# Design review: a minibinder against a YkoP-like protein

The binder covered a largely helical surface of a YkoP-like domain-containing protein from Clostridiaceae, where a hydrophobic patch ran down to several strands and was bordered by arginines.

Target sequence: MDILKKVIGFYDASLVRMLGWKRVPGSDIGFLYLVPKVYRGKNVVIEDGTVIKRGDCYYEIHMVNTNLKNLDTSYGNLFTMLAEELKLIGKHMEKPENRKYKAVLGITLLHRLARRAGFTIIEIESPIRRHMVSLGENILRSTLRKEKAKKDGKKRVAKECWISQSQLFEMIKE

Starting minibinder, 68 residues: MSITREEFEAALKEDDYDDLDRAVDLALLRAREAGGEDDYEAGFESLTEDQREEVILALRLFFRYPPA

The predicted pose of the binder on its target:
């Protein structure tokens, strides 16, 4: 198990280095990374009425877990850590130079948790892309699960999870 | 992140709602009920050991898909 965690950590660090991902500013933990992007797909309507159109700027977020030991020892705080990272993203987007980024996109098998955090959940449009993303995440989940738990697991489908700039600003106030 | 009891009961009726979804929602529901603010520690402690392990694994993989 420790060797597998080291391999995952090396893979994550390599992705960050190769792709130039940046930590959420102000994050001591480095739980999420922000990737600025320009939207090219079909219009997305977020539940607060925000519409993301082709040409709009947004952030894509990724969890990069280069410090796995902290997650193992702080599992009771994991929800708190996620909530605090989202507030930090909001504070980052509040800066004048970042106001052009209209929303944040995350892709996950845990889209119901994202919904509980206020994200709007949208199916991945392309069936091929949906399958490939879902397969990769399910393989990781299956590889890391205990043998007993593998019998009970279902394959899960990844979905796009969107939260608007305005929604994140409301989270800062709380 | 939070869930009301009404939302939890509605979610249980969904076709592809699995044991992991239920464990996460139960932890959030219990966290909310513990004091009116989300006490995530209390919610997480209310789960069985097997449920906690599944939730931890899921959170380690949250937003962790391969690059396109």
């Amino acid at each position: 198990m420790d060797i597998l965690k080291k391999v995952i950590g090396f893979y994550d660090a390599s992705l960050v280095r190769m792709l130039g991902w940046k930590r959420v500013p102000g994050s001591d933990i480095g739980f999420l990374y922000l990737v600025p992007k320009v939207y090219r797909g079909k219009n997305v309507v977020i539940e607060d009425g925000t519409v993301i159109k082709r040409g709009d700027c947004y952030y894509e977020i990724h969890m990069v877990n280069t410090n796995l030991k902290n997650l193992d020892t702080s599992y009771g705080n994991l929800f708190t850590m996620l909530a605090e990272e989202l507030k930090l993203i909001g504070k980052h987007m509040e800066k004048p130079e970042n106001r052009k980024y209209k929303a944040v996109l995350g892709i996950t098998l845990l889209h119901r948790l994202a919904r509980r955090a206020g994200f709007t959940i949208i199916e991945i449009e392309s069936p091929i892309r949906r399958h490939m993303v879902s397969l990769g995440e399910n393989i990781l989940r299956s590889t890391l699960r205990k043998e007993k738990a593998k019998k009970d697991g279902k394959k899960r489908v990844a979905k796009e999870c969107w939260i608007s700039q305005s929604q994140l600003f409301e989270m800062i106030k709380e | 992140m939070s869930i009301t009891r009404e939302e939890f009961e509605a979610a249980l009726k969904e076709d592809d709602y699995d044991d992991l979804d239920r464990a996460v929602d139960l932890a959030l529901l219990r966290a909310r009920e513990a004091g009116g603010e989300d006490d995530y520690e209390a919610g997480f402690e209310s789960l069985t050991e097997d449920q906690r392990e599944e939730v931890i694994l899921a959170l380690r993989l949250f937003f962790r898909y391969p690059p396109a």

All structures and outcomes were computed rather than measured, with each effect judged by comparing predicted interfaces. Each trial mutated the parent sequence, meaning the best design at that point.

## 1. Arg60→Met

In summary, Arg60→Met was a predicted improvement. In the binder's fourth helix, arginine had formed a salt bridge with target Asp72 and touched Leu71. Methionine instead lay against target Leu68, and its backbone hydrogen-bonded to Asn65. A flexible, nonpolar side chain may have settled here well enough to outweigh the lost charge pair. The variant became the parent sequence.

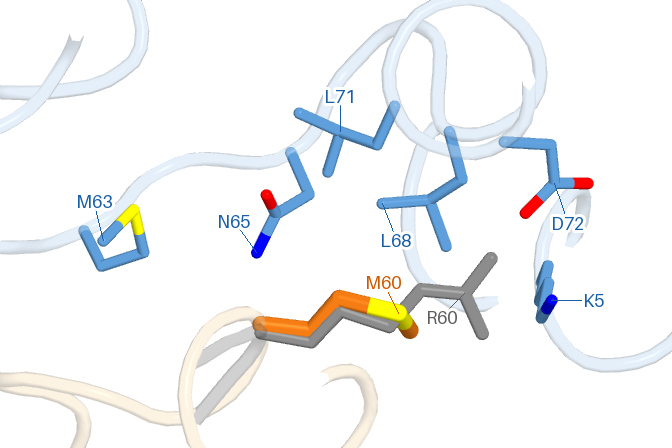
Arg60→Met near target Asn65, Leu68, Leu71 and Asp72, with the old side chain gray, the new one orange and target residues blue. Here and below, any dashes link polar atoms that lie close in one sampled model; a bond that most other predictions lack is treated as absent in the text.

## 2. Glu41→Arg and Leu59→Phe

For the modelled complex, Glu41→Arg with Leu59→Phe was an affinity-enhancing change. Glu41, in the binder's third helix, had only grazed the target, whereas arginine paired with target Asp72, rested on Gly76 and hydrogen-bonded to Asn77. In the fourth helix, phenylalanine kept leucine's contacts with target Leu78 and Phe79 and added Phe31, Leu82 and Leu113. Better charge pairing, fuller hydrophobic packing or both could explain the gain. Both mutations were carried forward.

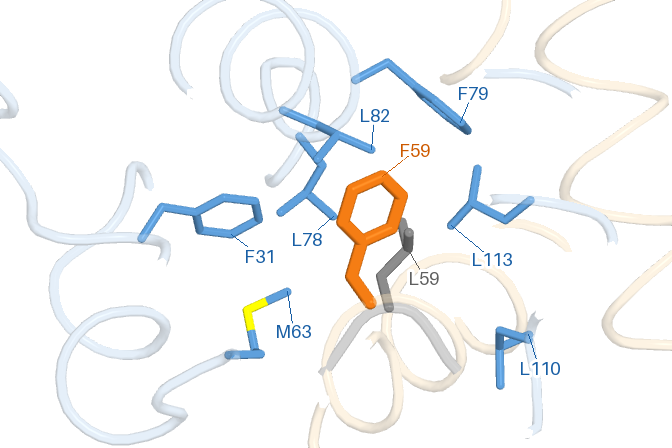
Leu59→Phe among target Phe31, Leu78, Phe79, Leu82 and Leu113.

## 3. Glu14→Gln, Phe44→Tyr and Phe63→Tyr

Glu14→Gln, Phe44→Tyr and Phe63→Tyr together appeared highly detrimental to predicted binding. Phe63, in the binder's C-terminal loop, had nestled among target residues including Ile61, Ala114 and Phe119, with backbone hydrogen bonds to Met63 and Thr108. Tyrosine merely touched target Met63, suggesting that the pocket could not accommodate its hydroxyl. Binder Gln14 also reduced a salt bridge with target Arg112 to a hydrogen bond, and Tyr44 bonded to the backbone of target Thr73, so the cause was not isolated. None was kept.

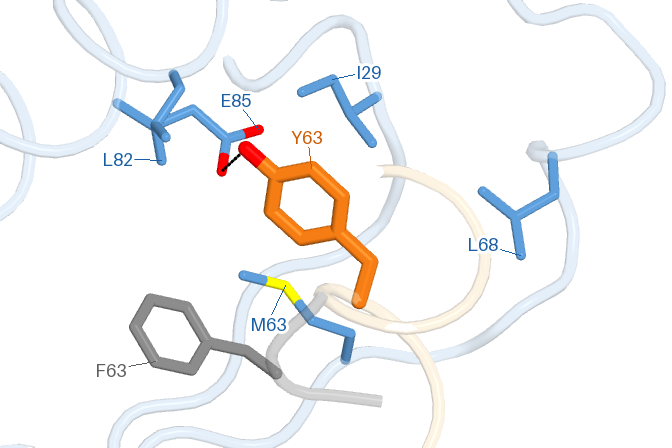
Phe63→Tyr near target Met63, Leu68 and Leu82, with the old binder laid onto the new pose.

## 4. Asp18→Tyr, Asp21→Tyr and Arg64→Phe

Put simply, Asp18→Tyr, Asp21→Tyr and Arg64→Phe were predicted to make the binder stick far less tightly. In the parent sequence, Asp18 had paired with target Arg141 and Arg156, Asp21 with target Arg112 and Arg156, and Arg64 with target Asp12. The variant could not be placed reliably, leaving its contacts unknown. Uncharged aromatic rings cannot preserve those salt bridges, a plausible reason for the loss. The parent sequence stood.

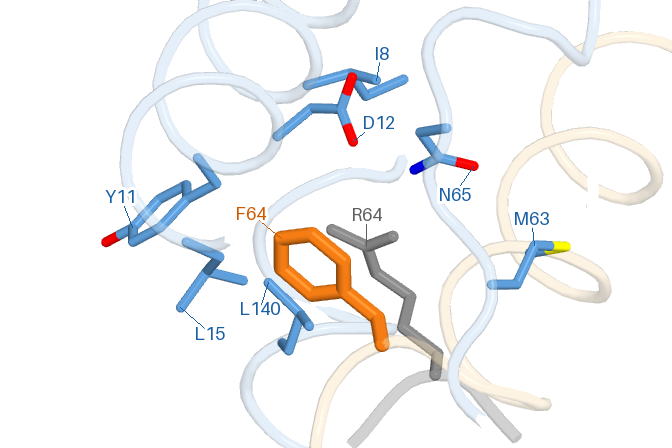
Arg64→Phe near target Tyr11, Asp12 and Leu140.

## 5. Asp21→Asn, Phe44→Trp and Arg64→Gln

With Asp21→Asn, Phe44→Trp and Arg64→Gln, interaction with the target was expected to be strongly disfavoured. In the binder's second helix, Asn21 replaced salt bridges with hydrogen bonds around target His111 and Arg112, while Gln64 lost the pairing with target Asp12. Binder Trp44 reached further, to target Leu78 and Phe79, but the pose shifted and binder Asp18 lost its salt bridges too. The added packing apparently could not offset these disruptions, and the variant was dropped.

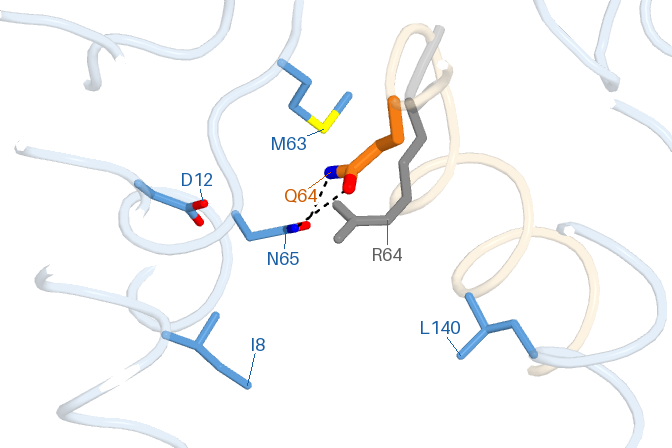
Arg64→Gln near target Asp12, Met63 and Asn65.

## 6. Ile3→Val, Glu14→Lys and Arg41→Lys

The computed verdict on Ile3→Val, Glu14→Lys and Arg41→Lys was a setback. Near the binder's N-terminus, valine preserved isoleucine's contact with target Arg116. Binder Lys14 lost the salt bridge to target Arg112, as might be expected from reversing its charge. Binder Lys41 still touched target Gly76 but no longer engaged Asp72 or Asn77. Either loss could have mattered, and the parent sequence was retained.

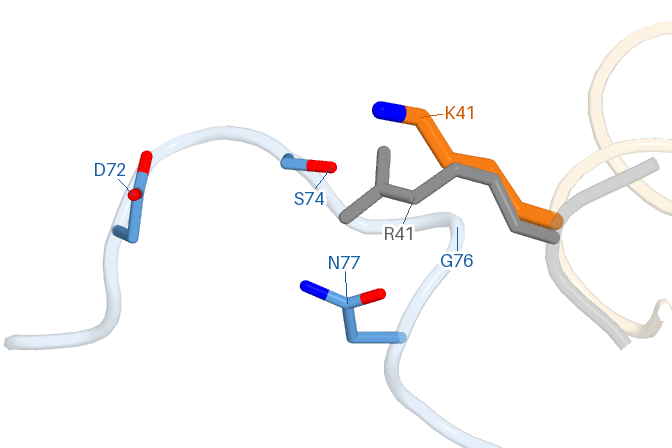
Arg41→Lys near target Asp72, Gly76 and Asn77.

## 7. Tyr65→Phe

In the predicted complex, Tyr65→Phe was roughly affinity-neutral. The ring, in the binder's C-terminal loop, moved from target Val133 to Gly136 and Glu137, and nearby binder Phe63 adjusted its packing. The tyrosine hydroxyl therefore seemed to contribute little overall. The mutation was not adopted.

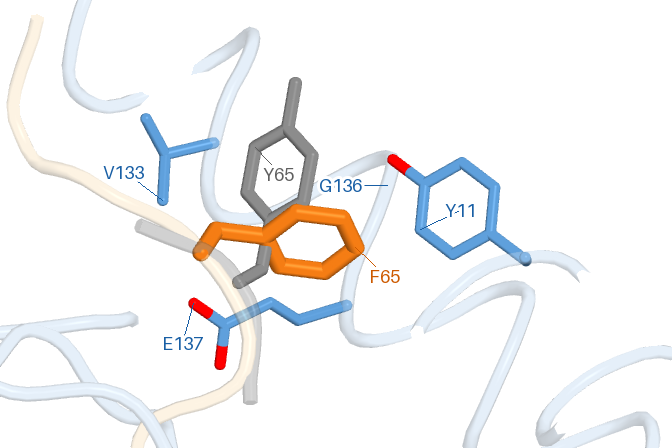
Tyr65→Phe beside target Val133, Gly136 and Glu137.

## 8. Met1→Phe and Ala58→Leu

Met1→Phe with Ala58→Leu appeared very harmful to modelled binding. At the binder's N-terminus, phenylalanine covered much the same patch as methionine, including target Phe79, Leu82 and Ala117. In the fourth helix, Leu58 kept alanine's contact with target Leu110 and added Arg141. However, binder Val24 lost target Phe79 and Leu113, and binder Asp18 lost its salt bridge to Arg141. The extra bulk may have disturbed an already close fit. Neither mutation was kept.

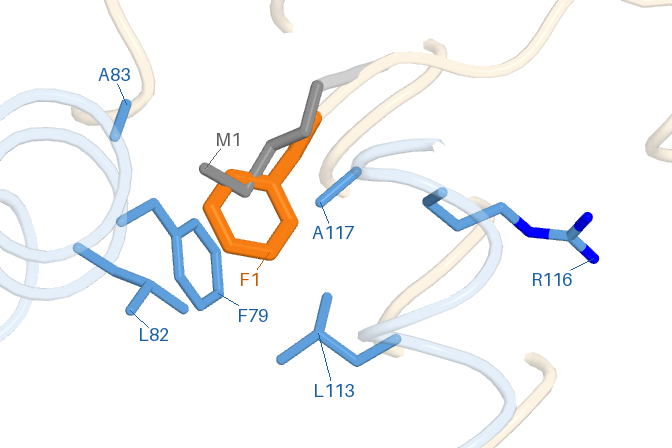
Met1→Phe near target Phe79, Leu82, Leu113, Arg116 and Ala117.

## 9. Val55→Arg

In plain terms, Val55→Arg was predicted to loosen the binder's hold greatly. Valine, in the fourth helix, had sat against target Phe79, and the arginine variant yielded no dependable binding arrangement. This mutation alone was responsible, probably because it forced a long, charged side chain into a snug hydrophobic site. Valine stayed.

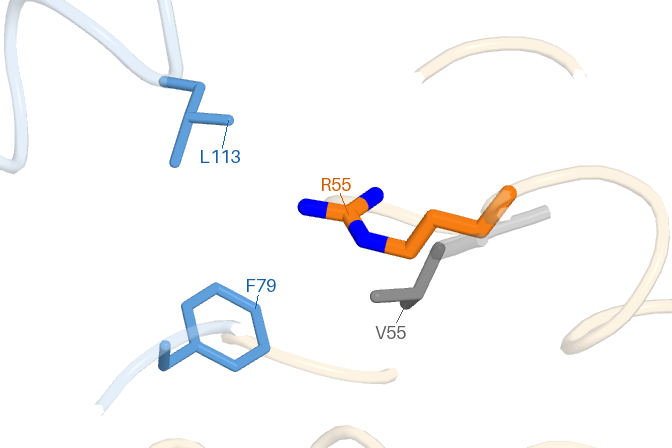
Val55→Arg near target Phe79 and Leu113, with the variant laid onto the earlier design's pose.

## 10. Glu14→Gln, Phe44→Leu and Glu53→Met

Under Glu14→Gln, Phe44→Leu and Glu53→Met, the computed interaction was disfavoured. Binder Gln14 again offered target Arg112 a hydrogen bond in place of a salt bridge. Binder Leu44 kept target Gly76 but exchanged Tyr75 for Phe79. In the fourth helix, Met53 gave up a salt bridge with target Lys146 and found no lasting partner. Weaker attraction to the basic border was one possible cause. The parent sequence remained.

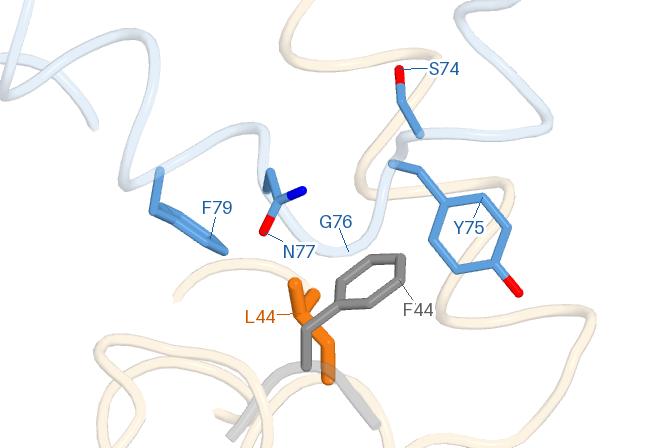
Phe44→Leu near target Tyr75, Gly76 and Phe79.

## 11. Phe59→Gln, Met60→Leu and Tyr65→Leu

Taken together, Phe59→Gln, Met60→Leu and Tyr65→Leu were a large predicted setback. Binder Gln59 hydrogen-bonded to the backbone of target Gly76 but retained only Leu78 from the ring's hydrophobic cluster. Binder Leu60 kept target Lys5 while losing Asn65, Leu68 and Leu144, and Leu65 moved from target Val133 to His62. The salt bridges of binder Asp21 also disappeared. Poorer hydrophobic filling probably contributed, though no single mutation could be blamed. All were discarded.

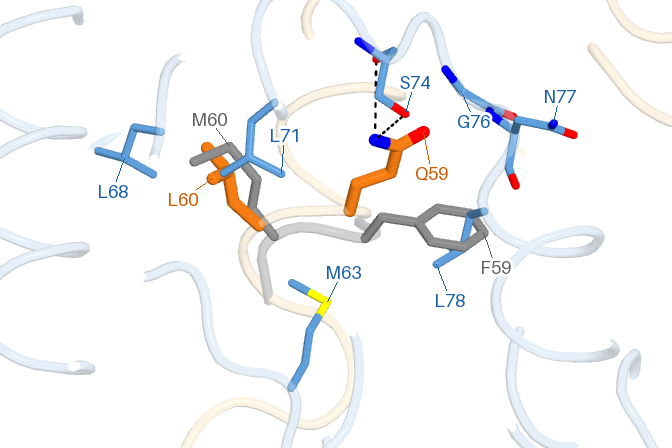
Phe59→Gln and Met60→Leu near target Met63, Leu68, Gly76 and Leu78.

## 12. Leu20→Glu, Tyr65→Gly and Ala68→Val

For the bound minibinder, Leu20→Glu, Tyr65→Gly and Ala68→Val were predicted to enhance affinity. In the second helix, leucine had leaned on target Arg141, whereas glutamate formed salt bridges with Arg141, Arg145 and Arg156. Binder Gly65 gave up the ring's contact with target Val133 and made backbone hydrogen bonds to His62, Ile107 and Glu137. Where the terminal alanine had lacked a stable partner, Val68 lay against target Glu60 and Ile107, its backbone bonding to Lys37 and Glu60.

The acid plausibly suited the arginine cluster, while glycine may have let the tail approach the target's strands. Their contributions were not separated, and all three mutations entered the parent sequence.

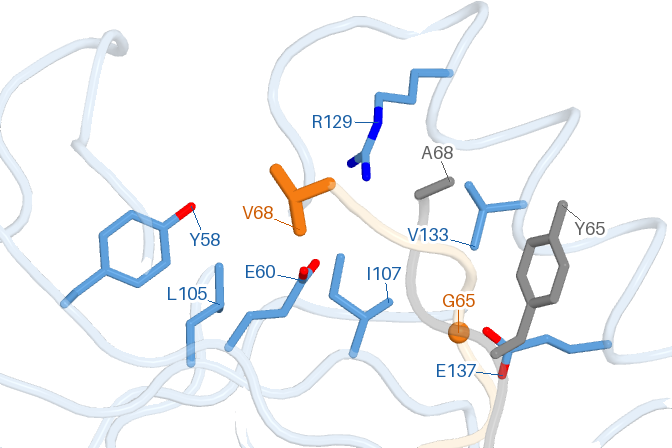
Tyr65→Gly and Ala68→Val near target Glu60, Ile107, Val133 and Glu137.

## 13. Met1→Glu and Leu61→Thr

Met1→Glu with Leu61→Thr appeared severely detrimental to computed binding. Binder Met1 had covered the patch around target Phe79 and Leu82, while Leu61, ending the fourth helix, had fitted among target Leu110, Leu140, Arg141 and Leu144. No trustworthy placement emerged for the variant. A charge and a short polar side chain were presumably poor substitutes on these mostly nonpolar surfaces. Neither was carried forward.

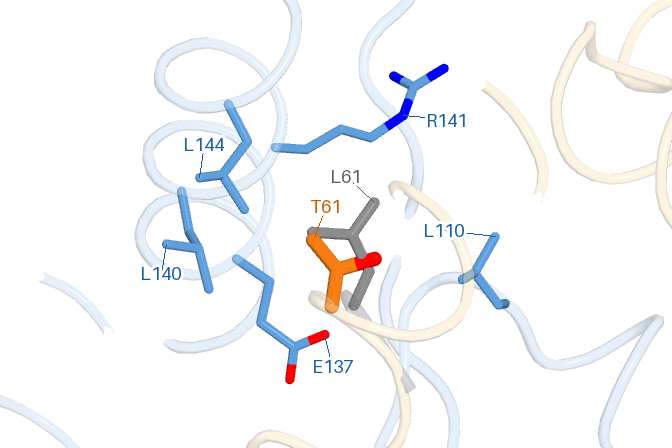
Leu61→Thr near target Leu110, Leu140, Arg141 and Leu144.

## 14. Glu14→Trp, Asp16→Gln and Glu53→Asn

Simply put, Glu14→Trp, Asp16→Gln and Glu53→Asn were expected to make the binder stick less tightly. The binder's loop residues Glu14 and Asp16 had both formed salt bridges with target Arg112. Tryptophan only rested against that arginine, and glutamine scarcely reached it. Binder position 53 made little contact before or after, so the loss of the loop's acids seemed the likelier explanation. The parent sequence was unchanged.

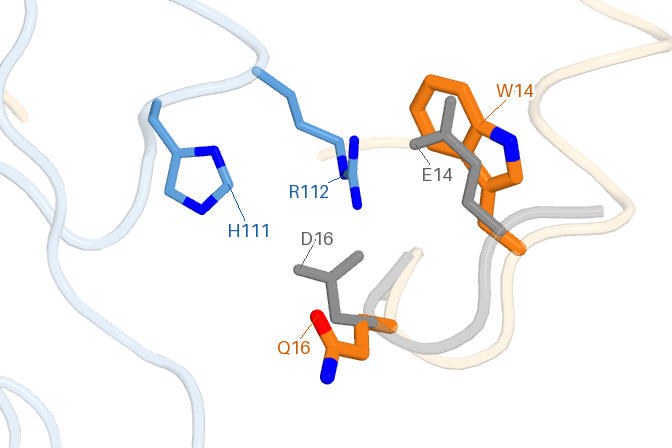
Asp16→Gln and Glu14→Trp beside target His111 and Arg112.

## 15. Tyr17→Leu, Arg41→Ile and Arg64→Gln

With Tyr17→Leu, Arg41→Ile and Arg64→Gln, binding was predicted to be heavily disfavoured. Binder Tyr17 had touched target Arg112, and Arg41 target Gly76. Binder Arg64 had paired with target Asp12, bonded to the Met63 backbone and lain against Leu140. The variant's position was too uncertain for new contacts to explain the result, although losing the Asp12 salt bridge would fit trials 4 and 5. The variant was set aside.

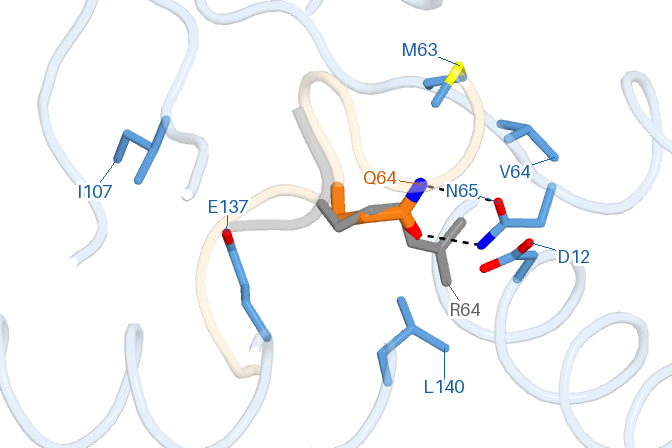
Arg64→Gln near target Asp12, Met63 and Leu140.

## The resulting design

The best design came from trial 12 and was predicted to be far better than the start. It carried Leu20→Glu, Glu41→Arg, Leu59→Phe, Arg60→Met, Tyr65→Gly and Ala68→Val.

Final sequence: MSITREEFEAALKEDDYDDEDRAVDLALLRAREAGGEDDYRAGFESLTEDQREEVILAFMLFFRGPPV

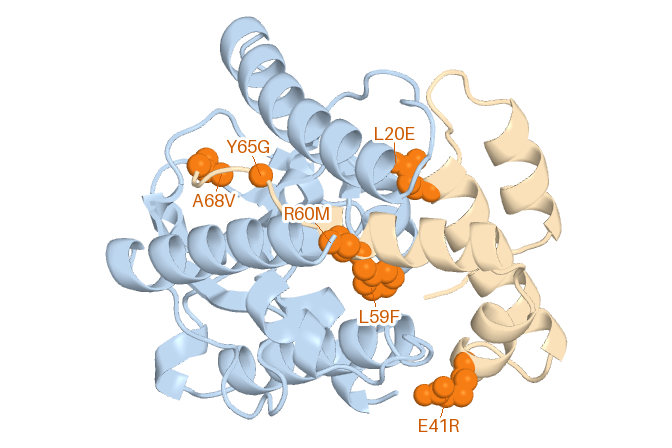
The whole final complex, with the target pale blue, the binder pale orange and side chains that differ from the start as orange spheres.

## What this target wants from a binder

The predictions favoured a hydrophobic centre: compact Val55 against target Phe79, phenylalanines at binder positions 59, 62 and 63, methionines at 1 and 60, and leucine at 61. Of these, only positions 55 and 60 were tested alone, and Phe62 was never varied.

Around that centre, they favoured acids at binder positions 14, 16, 18, 20 and 21, facing target Arg112, Arg141, Arg145 and Arg156, along with binder Arg64 opposite target Asp12. Every variant lacking Arg64 fared far worse, though each carried other mutations. The tail needed no ring at position 65, and did well with Gly65 and Val68 hydrogen-bonding through their backbones.

The predictions argued most directly against arginine at binder position 55. On the evidence of combined mutations, they also favoured avoiding polar replacements in the hydrophobic centre, including tyrosine at 63, extra bulk at 1 and 58 together, and removal of the acids facing the target's arginines.